# Editing a nanobody against a DUF4268 domain-containing protein

The target is a DUF4268 domain-containing protein from Lachnospiraceae: MTLSIGSSACYISLSQIRKYGHVIVEWYISDDKDLYHKFFDNKDAIETEMGVQLEWNELPEKKASRILVCKDVDFDNKEKWSEQFDWMMDMAMKMKKAFKKYL

The starting nanobody, numbered sequentially along its chain: EVQLVESGGGLVQTGGSLRLSCTASGSISSLIFMGWYRQVPGTQYELVAGITGSGKAYYEDSVKGRFTISRDNAKNTLYLQMNSLKPEDTGMYYCAGAGIKTFKMSWGQGTQVTVSS

Computed backbone of the complex, before any changes:
Amino acid sequence: MTLSIGSSACYISLSQIRKYGHVIVEWYISDDKDLYHKFFDNKDAIETEMGVQLEWNELPEKKASRILVCKDVDFDNKEKWSEQFDWMMDMAMKMKKAFKKYL
Amino acid sequence: EVQLVESGGGLVQTGGSLRLSCTASGSISSLIFMGWYRQVPGTQYELVAGITGSGKAYYEDSVKGRFTISRDNAKNTLYLQMNSLKPEDTGMYYCAGAGIKTFKMSWGQGTQVTVSS
């Protein structure tokens, strides 16, 4: 599931990985290492605004860069699915607000 | 698979209002997410407003206070009330929904909204 942010270079991705038991909220940069480094230079401000630590993956051997947060979840507990998705949406909105300042 | 059909687009003057509707072919209570996306010329699609299975609503900053998303599970319909419209709101508006198991989006065909100055 993808949330566009009004840029052709970036989007937010919401994923679930049942095999590994986690959900992922990710800021995806398709092909712009300079933009990745601009975000990284502001890492502390971004993480402070979001209230979480992020995983920062430049991926110098690939075109894309990926900045994400994940959460361990029990997919067999269907009663938690709505709560888990609300967490993903809340995180995506925070990520959008924090990162758009540096676009 | 859920089929989505939008309606309610049109031409309106600045300051006007429109109400978009999106009717689903199946129950929307099984969807973890429904939303309205728009494509503004020269840009990618962006989420305008979303509503989750719990009923929590999310808005793009540029539409907060002007647009209201809601849904009626009994009518299998998603709504977007758009007030105080601006020329910048002009675009093709798409209804979309995601099932809980795969997060795969189903999309409507789109409805045009044009706001004249």
């Amino acid at each position: 599931m993808t949330l566009s942010i009004g840029s052709s270079a970036c989007y937010i991705s919401l994923s679930q990985i049942r095999k590994y038991g986690h959900v992922i909220v990710e800021w995806y940069i398709s092909d712009d290492k300079d933009l990745y480094h601009k975000f990284f230079d502001n890492k502390d401000a971004i993480e402070t605004e979001m209230g979480v630590q992020l995983e920062w993956n430049e991926l110098p051997e690939k075109k894309a860069s990926r900045i994400l947060v994940c959460k361990d979840v029990d997919f067999d507990n269907k009663e938690k699915w709505s709560e888990q998705f609300d967490w993903m949406m809340d995180m995506a909105m925070k990520m959008k607000k924090a990162f758009k300042k540096y676009l | 698979e859920v089929q989505l059909v939008e309606s309610g687009g049109g031409l309106v003057q600045t300051g006007g209002s429109l109400r978009l509707s999106c009717t689903a072919s199946g129950s929307i209570s099984s969807l973890i997410f429904m939303g309205w996306y728009r494509q503004v010329p020269g840009t990618q699609y962006e989420l305008v407003a979303g509503i989750t299975g719990s009923g929590k609503a999310y808005y793009e900053d540029s539409v907060k206070g002007r647009f209201t998303i809601s849904r009626d599970n009994a009518k299998n319909t998603l709504y977007l009330q758009m007030n105080s419209l601006k020329p910048e709101d002009t675009g093709m508006y798409y209804c979309a929904g995601a099932g809980i198991k795969t997060f795969k989006m189903s999309w409507g065909q789109g409805t045009q909204v044009t706001v004249s100055s």

Every structure and binding change here is a computer prediction, not a measurement.

1. The first design is I100V+M105F, both in the nanobody's CDR3 loop. I100 rests against target W81 and makes a backbone hydrogen bond to target Q16, while M105 touches target M1. The pair is predicted to impair binding, so the starting sequence remains the parent. Both new residues keep their packing partners, but positions 100 and 101 lose their backbone bonds to Q16, suggesting that the loop shifts.

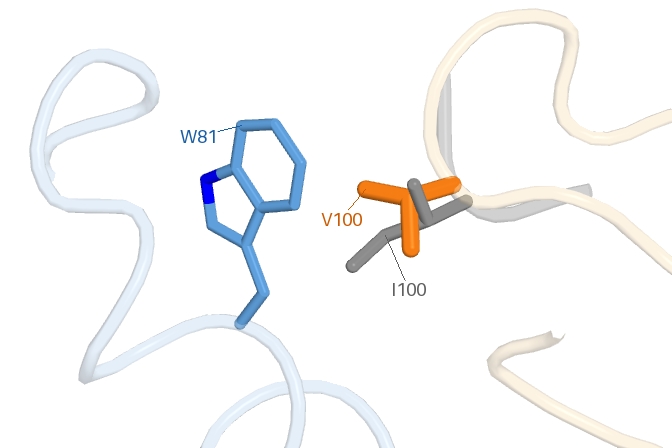
I100V beside target W81, with the old side chain in gray, the new one in orange and the target in blue. Here and below, any dashes link polar atoms that lie close in one sampled model; the text follows the consensus of the predictions, so the two can differ.

2. I32V+M105F pairs the same M105 edit with a shorter side chain in CDR1, where I32 lies against target S82 and F85. This is a poorer predicted binder. V32 reaches only F85, and nanobody F33, L47 and T52 each lose some packing. M105F is a suspect in both designs so far, but neither isolates it.

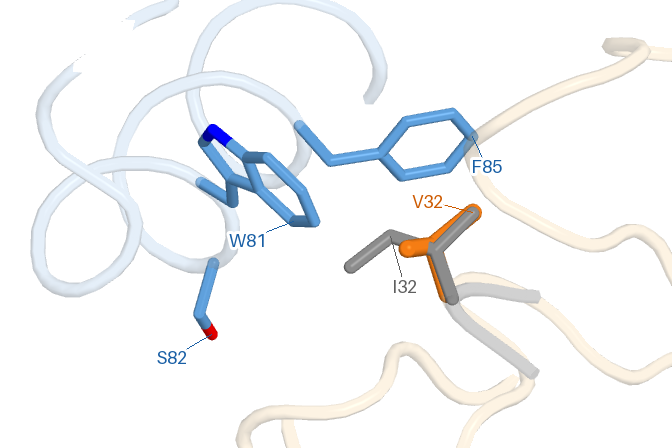
I32V with target W81, S82 and F85.

3. F33I+F103Y changes two aromatic residues. F33 contacts target M1, F85 and M89, and F103 nestles among target L14, S15, Q16, F85 and M88. The modelled interface deteriorates sharply, leaving no reliable bound structure. Removing one ring and adding a hydroxyl to the other probably disrupts packing on this largely nonpolar surface.

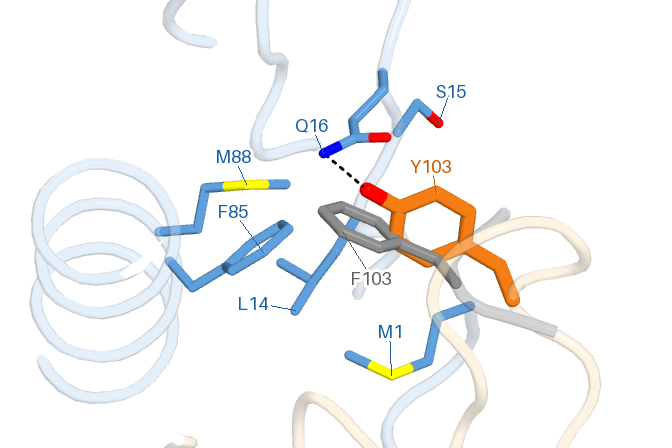
F103Y among target M1, L14, S15, Q16, F85 and M88.

4. Y58R+F103V shrinks F103 and replaces Y58, a CDR2 residue that lies across target M89, D90 and M93, hydrogen bonding to D90 and the D86 backbone. The design is expected to be a much weaker binder, and its placement is uncertain. Arginine could in principle pair with D90, but that seems insufficient to offset losing both rings.

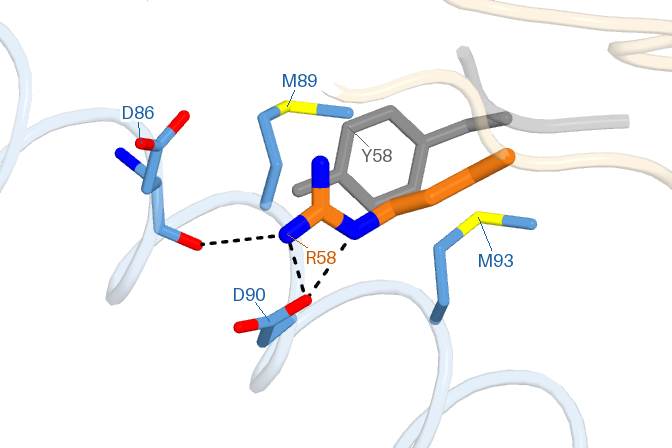
Y58R with target D86, M89, D90 and M93.

5. F33S+F103L returns to the two phenylalanines that share target F85. These edits are predicted to impair binding severely, and no dependable arrangement emerges. Leucine is hydrophobic but lacks a flat face, while serine is small and polar, so the pair likely leaves gaps.

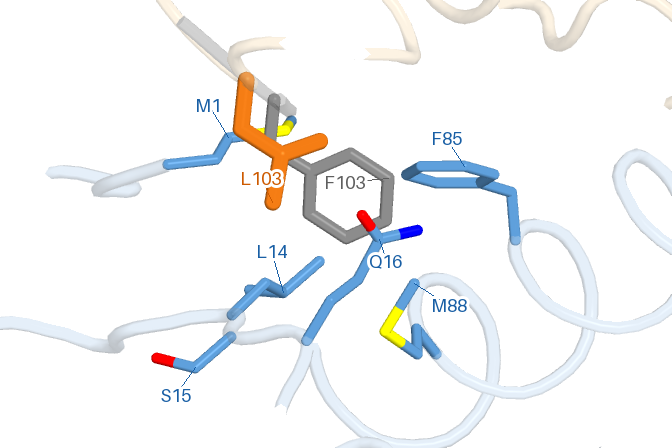
F103L among target M1, L14, S15, Q16, F85 and M88.

6. In L31F+G53S, neither old residue contributes much contact: L31 has no consistent partner, and G53 only grazes target S82. The modelled interface improves, and this design becomes the parent. S53 now hydrogen bonds to S82, a plausible source of the gain. F31 still has no consistent partner, though an indirect effect on CDR1 is possible.

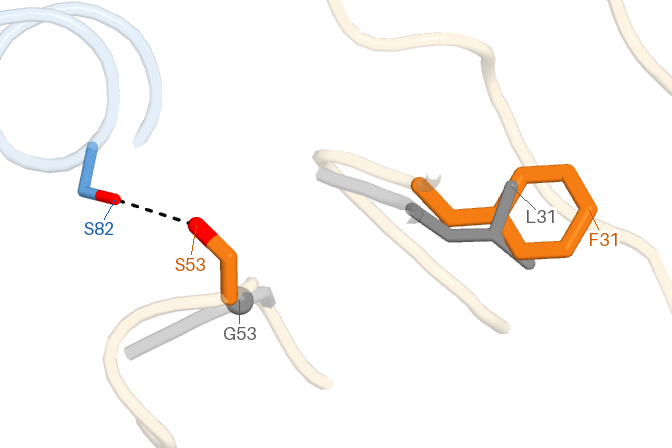
G53S and L31F with target S82.

7. S53N+S54G alters neighboring serines, which hydrogen bond to target S82 and D86 respectively. The result is expected to be a weaker binder than its parent. N53 scarcely reaches S82, and although G54 bonds to S82 through its backbone, its link to D86 is gone. Short hydroxyl side chains appear to suit this polar stretch of helix.

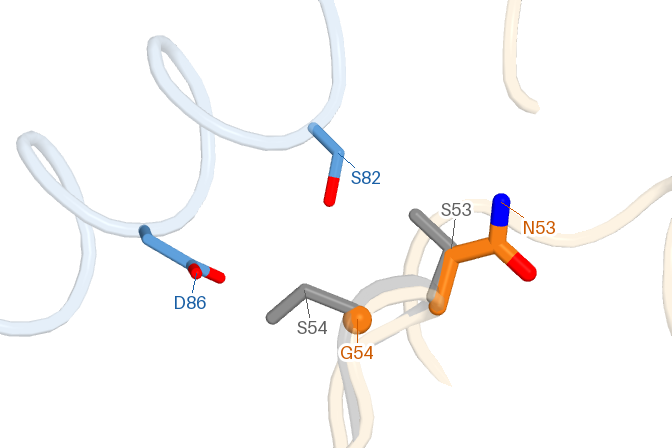
S54G and S53N beside target S82 and D86.

8. S53T+Y58K adds a methyl group to the serine bonded to target S82 and puts lysine in place of the ring over target M89, D90 and M93. It is a far poorer predicted binder, with no trustworthy bound position. As with arginine, a positive charge near D90 may be little substitute for aromatic packing, although threonine could share the blame.

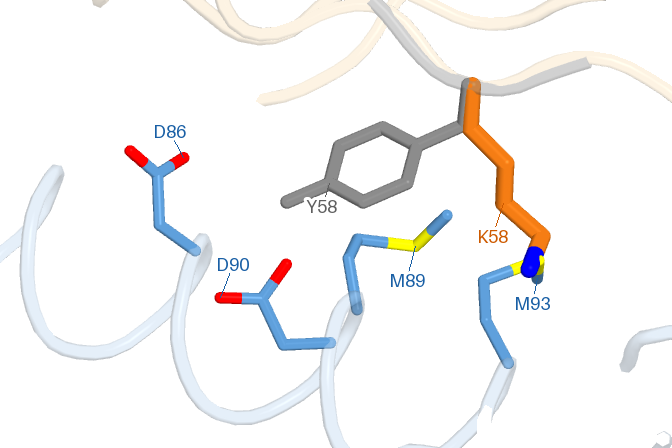
Y58K overlaid on the parent's pose, with target D86, M89, D90 and M93.

9. A98L+I100K edits CDR3, where A98 just brushes target M1 and I100 leans on target W81. The design is expected to be a stronger binder and takes over as parent. L98 packs against target M1 and F85, plausibly filling space that alanine leaves empty, and K100 retains W81. Nanobody I32 also gains W81 and Q44 bonds to the target S7 backbone. These gains apparently outweigh nanobody K101 losing its Q16 bond and approaching the like charge of target K78.

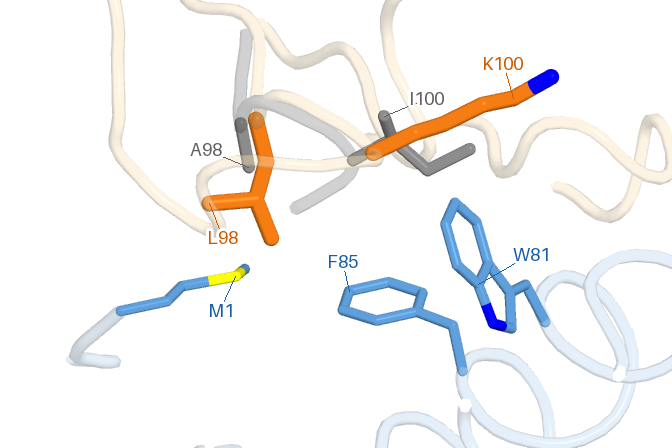
I100K and A98L with target M1, W81 and F85.

10. I32F+S53T enlarges I32, which touches target W81, S82 and F85, and S53, which bonds to S82. Predicted binding is greatly impaired. F32 keeps the aromatic partners but loses S82, and neither T53 nor nanobody S54 hydrogen bonds to it any longer. There may be too little room around S82 for the extra bulk.

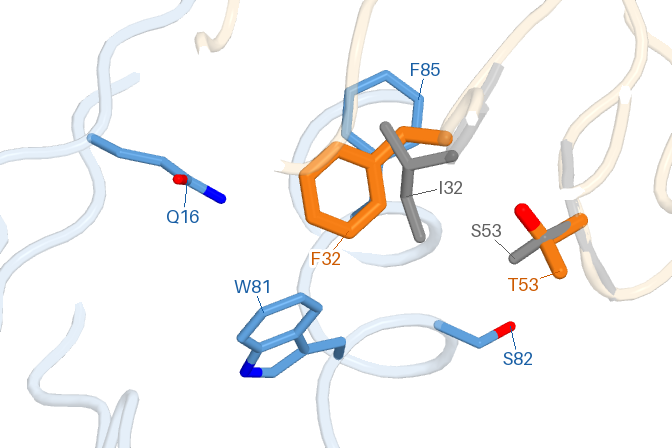
I32F and S53T with target Q16, W81, S82 and F85.

11. Next comes K101W+F103Q. K101 lies on target W81, near K78, and makes a backbone bond to target R18, while F103 spans the target's L14–Q16 strand and the helix carrying F85 and M88. The modelled interface deteriorates. W101 packs against K78 and W81, but Q103 only skims Q16, and nanobody L98 loses M1. Relieving charge repulsion probably cannot repay the lost packing.

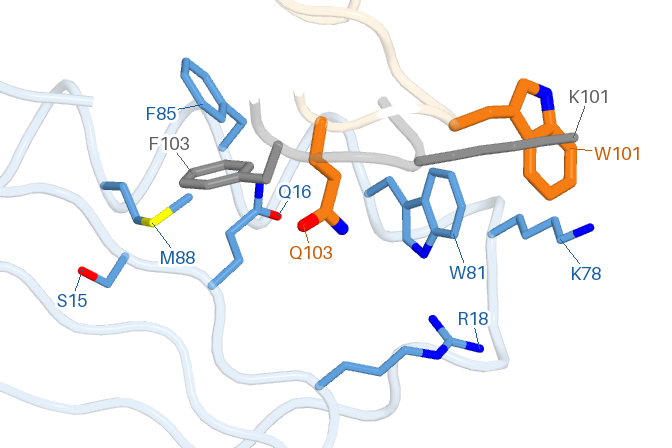
F103Q and K101W with target S15, Q16, R18, K78, W81, F85 and M88.

12. S54F+Y58W puts larger residues into CDR2. In the parent, S54 bonds to target S82 and D86, and Y58 covers target M89 and M93 while bonding to D90. This is a much poorer predicted binder. W58 keeps M89 and the D90 bond but loses M93, and F54 merely rests on S82. Nanobody positions 52, 53 and 54 all lose their hydrogen bonds, suggesting that bulk displaces the loop.

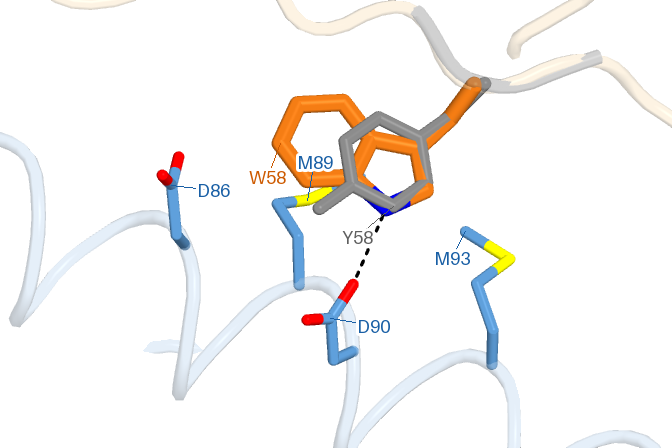
Y58W with target D86, M89, D90 and M93.

13. Y58H+F103Y keeps a ring at both sites, the first facing target M89, D90 and M93, the second between the target's strand and helix. The design is expected to be a far weaker binder and cannot be placed reliably. Both replacements are more polar, which may suit these surfaces poorly, but there are no contacts to confirm it.

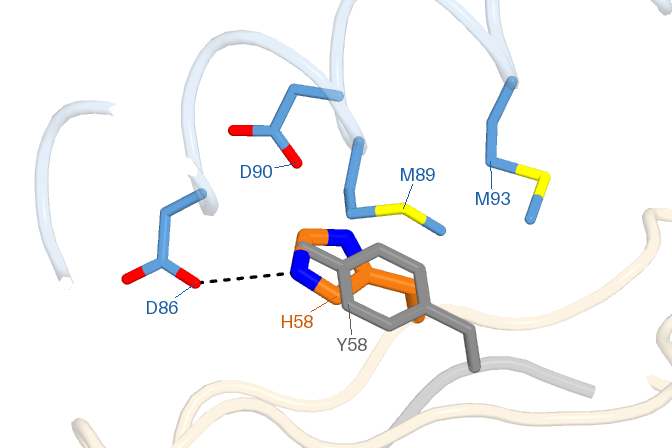
Y58H with target D86, M89, D90 and M93.

14. Y58F+K100I removes the hydroxyl from the tyrosine bonded to target D90 and restores isoleucine against target W81. Together they are predicted to impair binding. F58 still covers M89 and M93 but cannot hydrogen bond to D90. I100 keeps W81, yet nanobody I32 loses it and L98 loses target M1. Either the missing bond or the looser packing could be responsible.

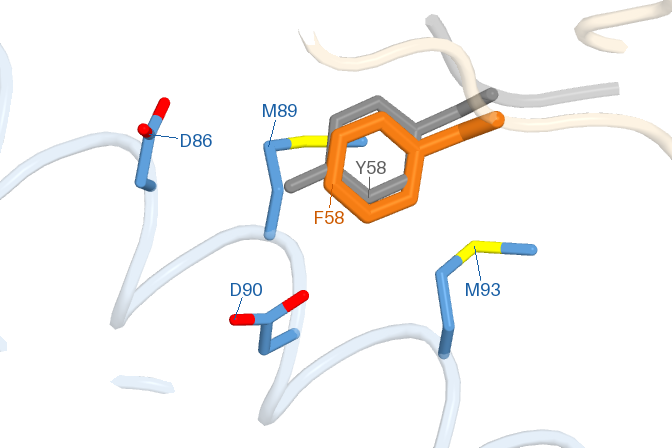
Y58F with target D86, M89, D90 and M93.

15. K100F+F103Y replaces the lysine on target W81 and adds a hydroxyl to the ring among target L14–Q16, F85 and M88. The modelled interface deteriorates badly. F100 gains no new partner, and Y103 retains only Q16 and F85. Every design containing F103Y fares much worse than its parent, hinting that the hydroxyl fits poorly, though the edit never appears alone.

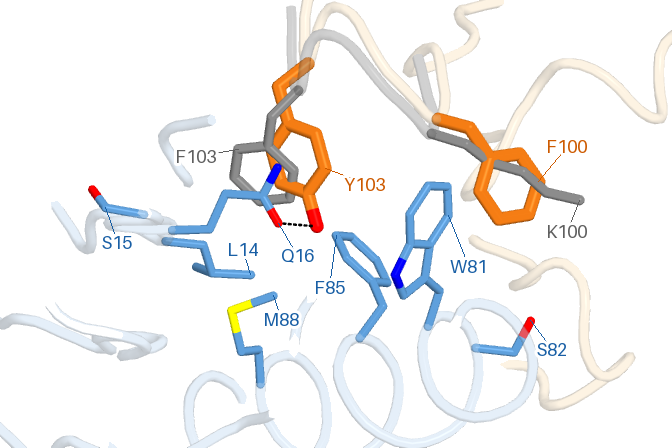
F103Y and K100F with target L14, S15, Q16, W81, S82, F85 and M88.

16. T52K+M105R introduces two positive charges. T52 touches target F85 and bonds to D86, whereas M105 now has only glancing contact with target M1. The result is a far poorer predicted binder with no well-defined binding position. Lysine may be too long for threonine's niche despite the nearby acid, and arginine may be unwelcome beside nonpolar M1.

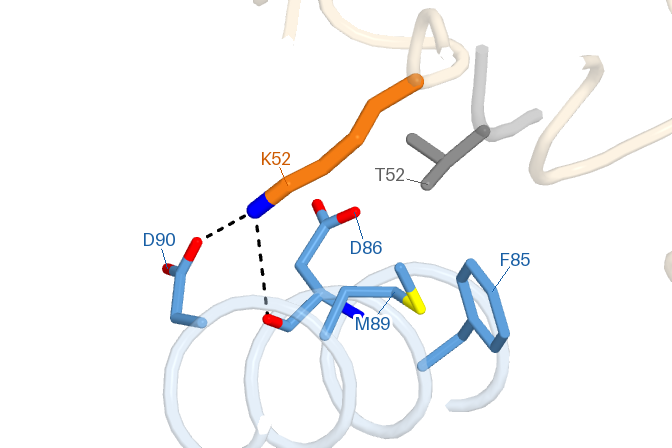
T52K with target F85, D86, M89 and D90.

17. F33H+Y58K changes the ring on target M1, F85 and M89 and the ring on target M89 and M93. It is expected to be a much weaker binder, and its bound arrangement is unresolved. The likely cost is reduced hydrophobic cover around M89, which both old residues touch.

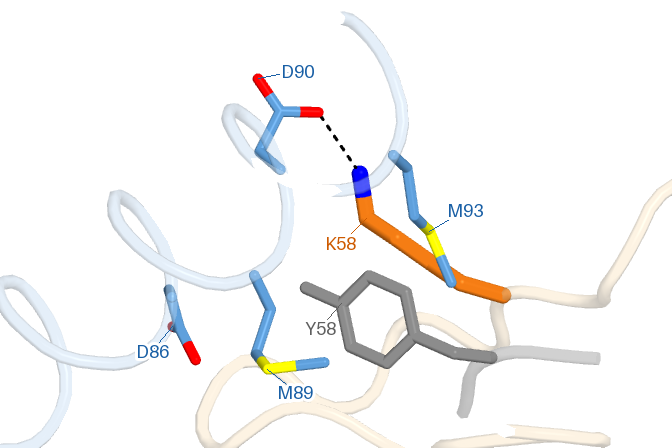
Y58K with target D86, M89, D90 and M93.

The best overall is design 9, a far better predicted binder than the start, with a confidently modelled interface. It carries L31F+G53S+A98L+I100K: EVQLVESGGGLVQTGGSLRLSCTASGSISSFIFMGWYRQVPGTQYELVAGITSSGKAYYEDSVKGRFTISRDNAKNTLYLQMNSLKPEDTGMYYCAGLGKKTFKMSWGQGTQVTVSS

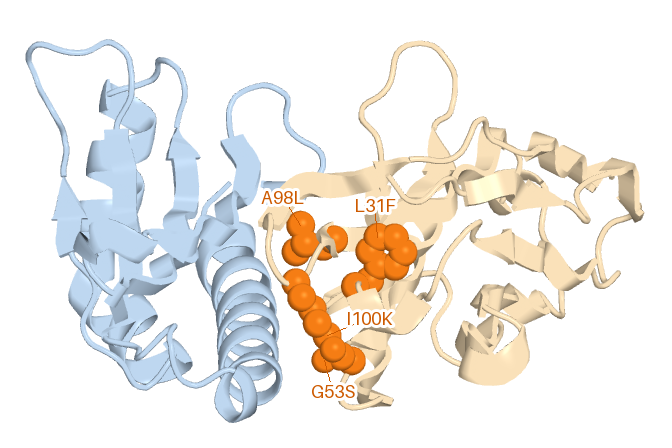
The final complex, with the target in pale blue, the nanobody in pale orange and side chains that differ from the start as orange spheres.

The predictions favor a binder that covers the target's nonpolar surface at M1, W81, F85, M88, M89 and M93. On the nanobody, that means phenylalanine at 33 and 103, isoleucine at 32, leucine at 98 and tyrosine at 58, which both packs and hydrogen bonds to target D90. Lysine is carried at 100, though every residue tried there reaches target W81.

Beside this core, they favor the nanobody's small hydroxyl residues T52, S53 and S54 against target S82 and D86. Nanobody K56 and E60 form salt bridges with target D90 and K96, and framework Q44, Y45 and L47 meet the target's N-terminal stretch, but none of these is tested by an edit.

The predictions argue against smaller or more polar replacements at 33 and 103, giving up tyrosine at 58, resizing I32 and crowding positions 52 to 54. Because the edits all come in pairs, each single-position preference remains an inference.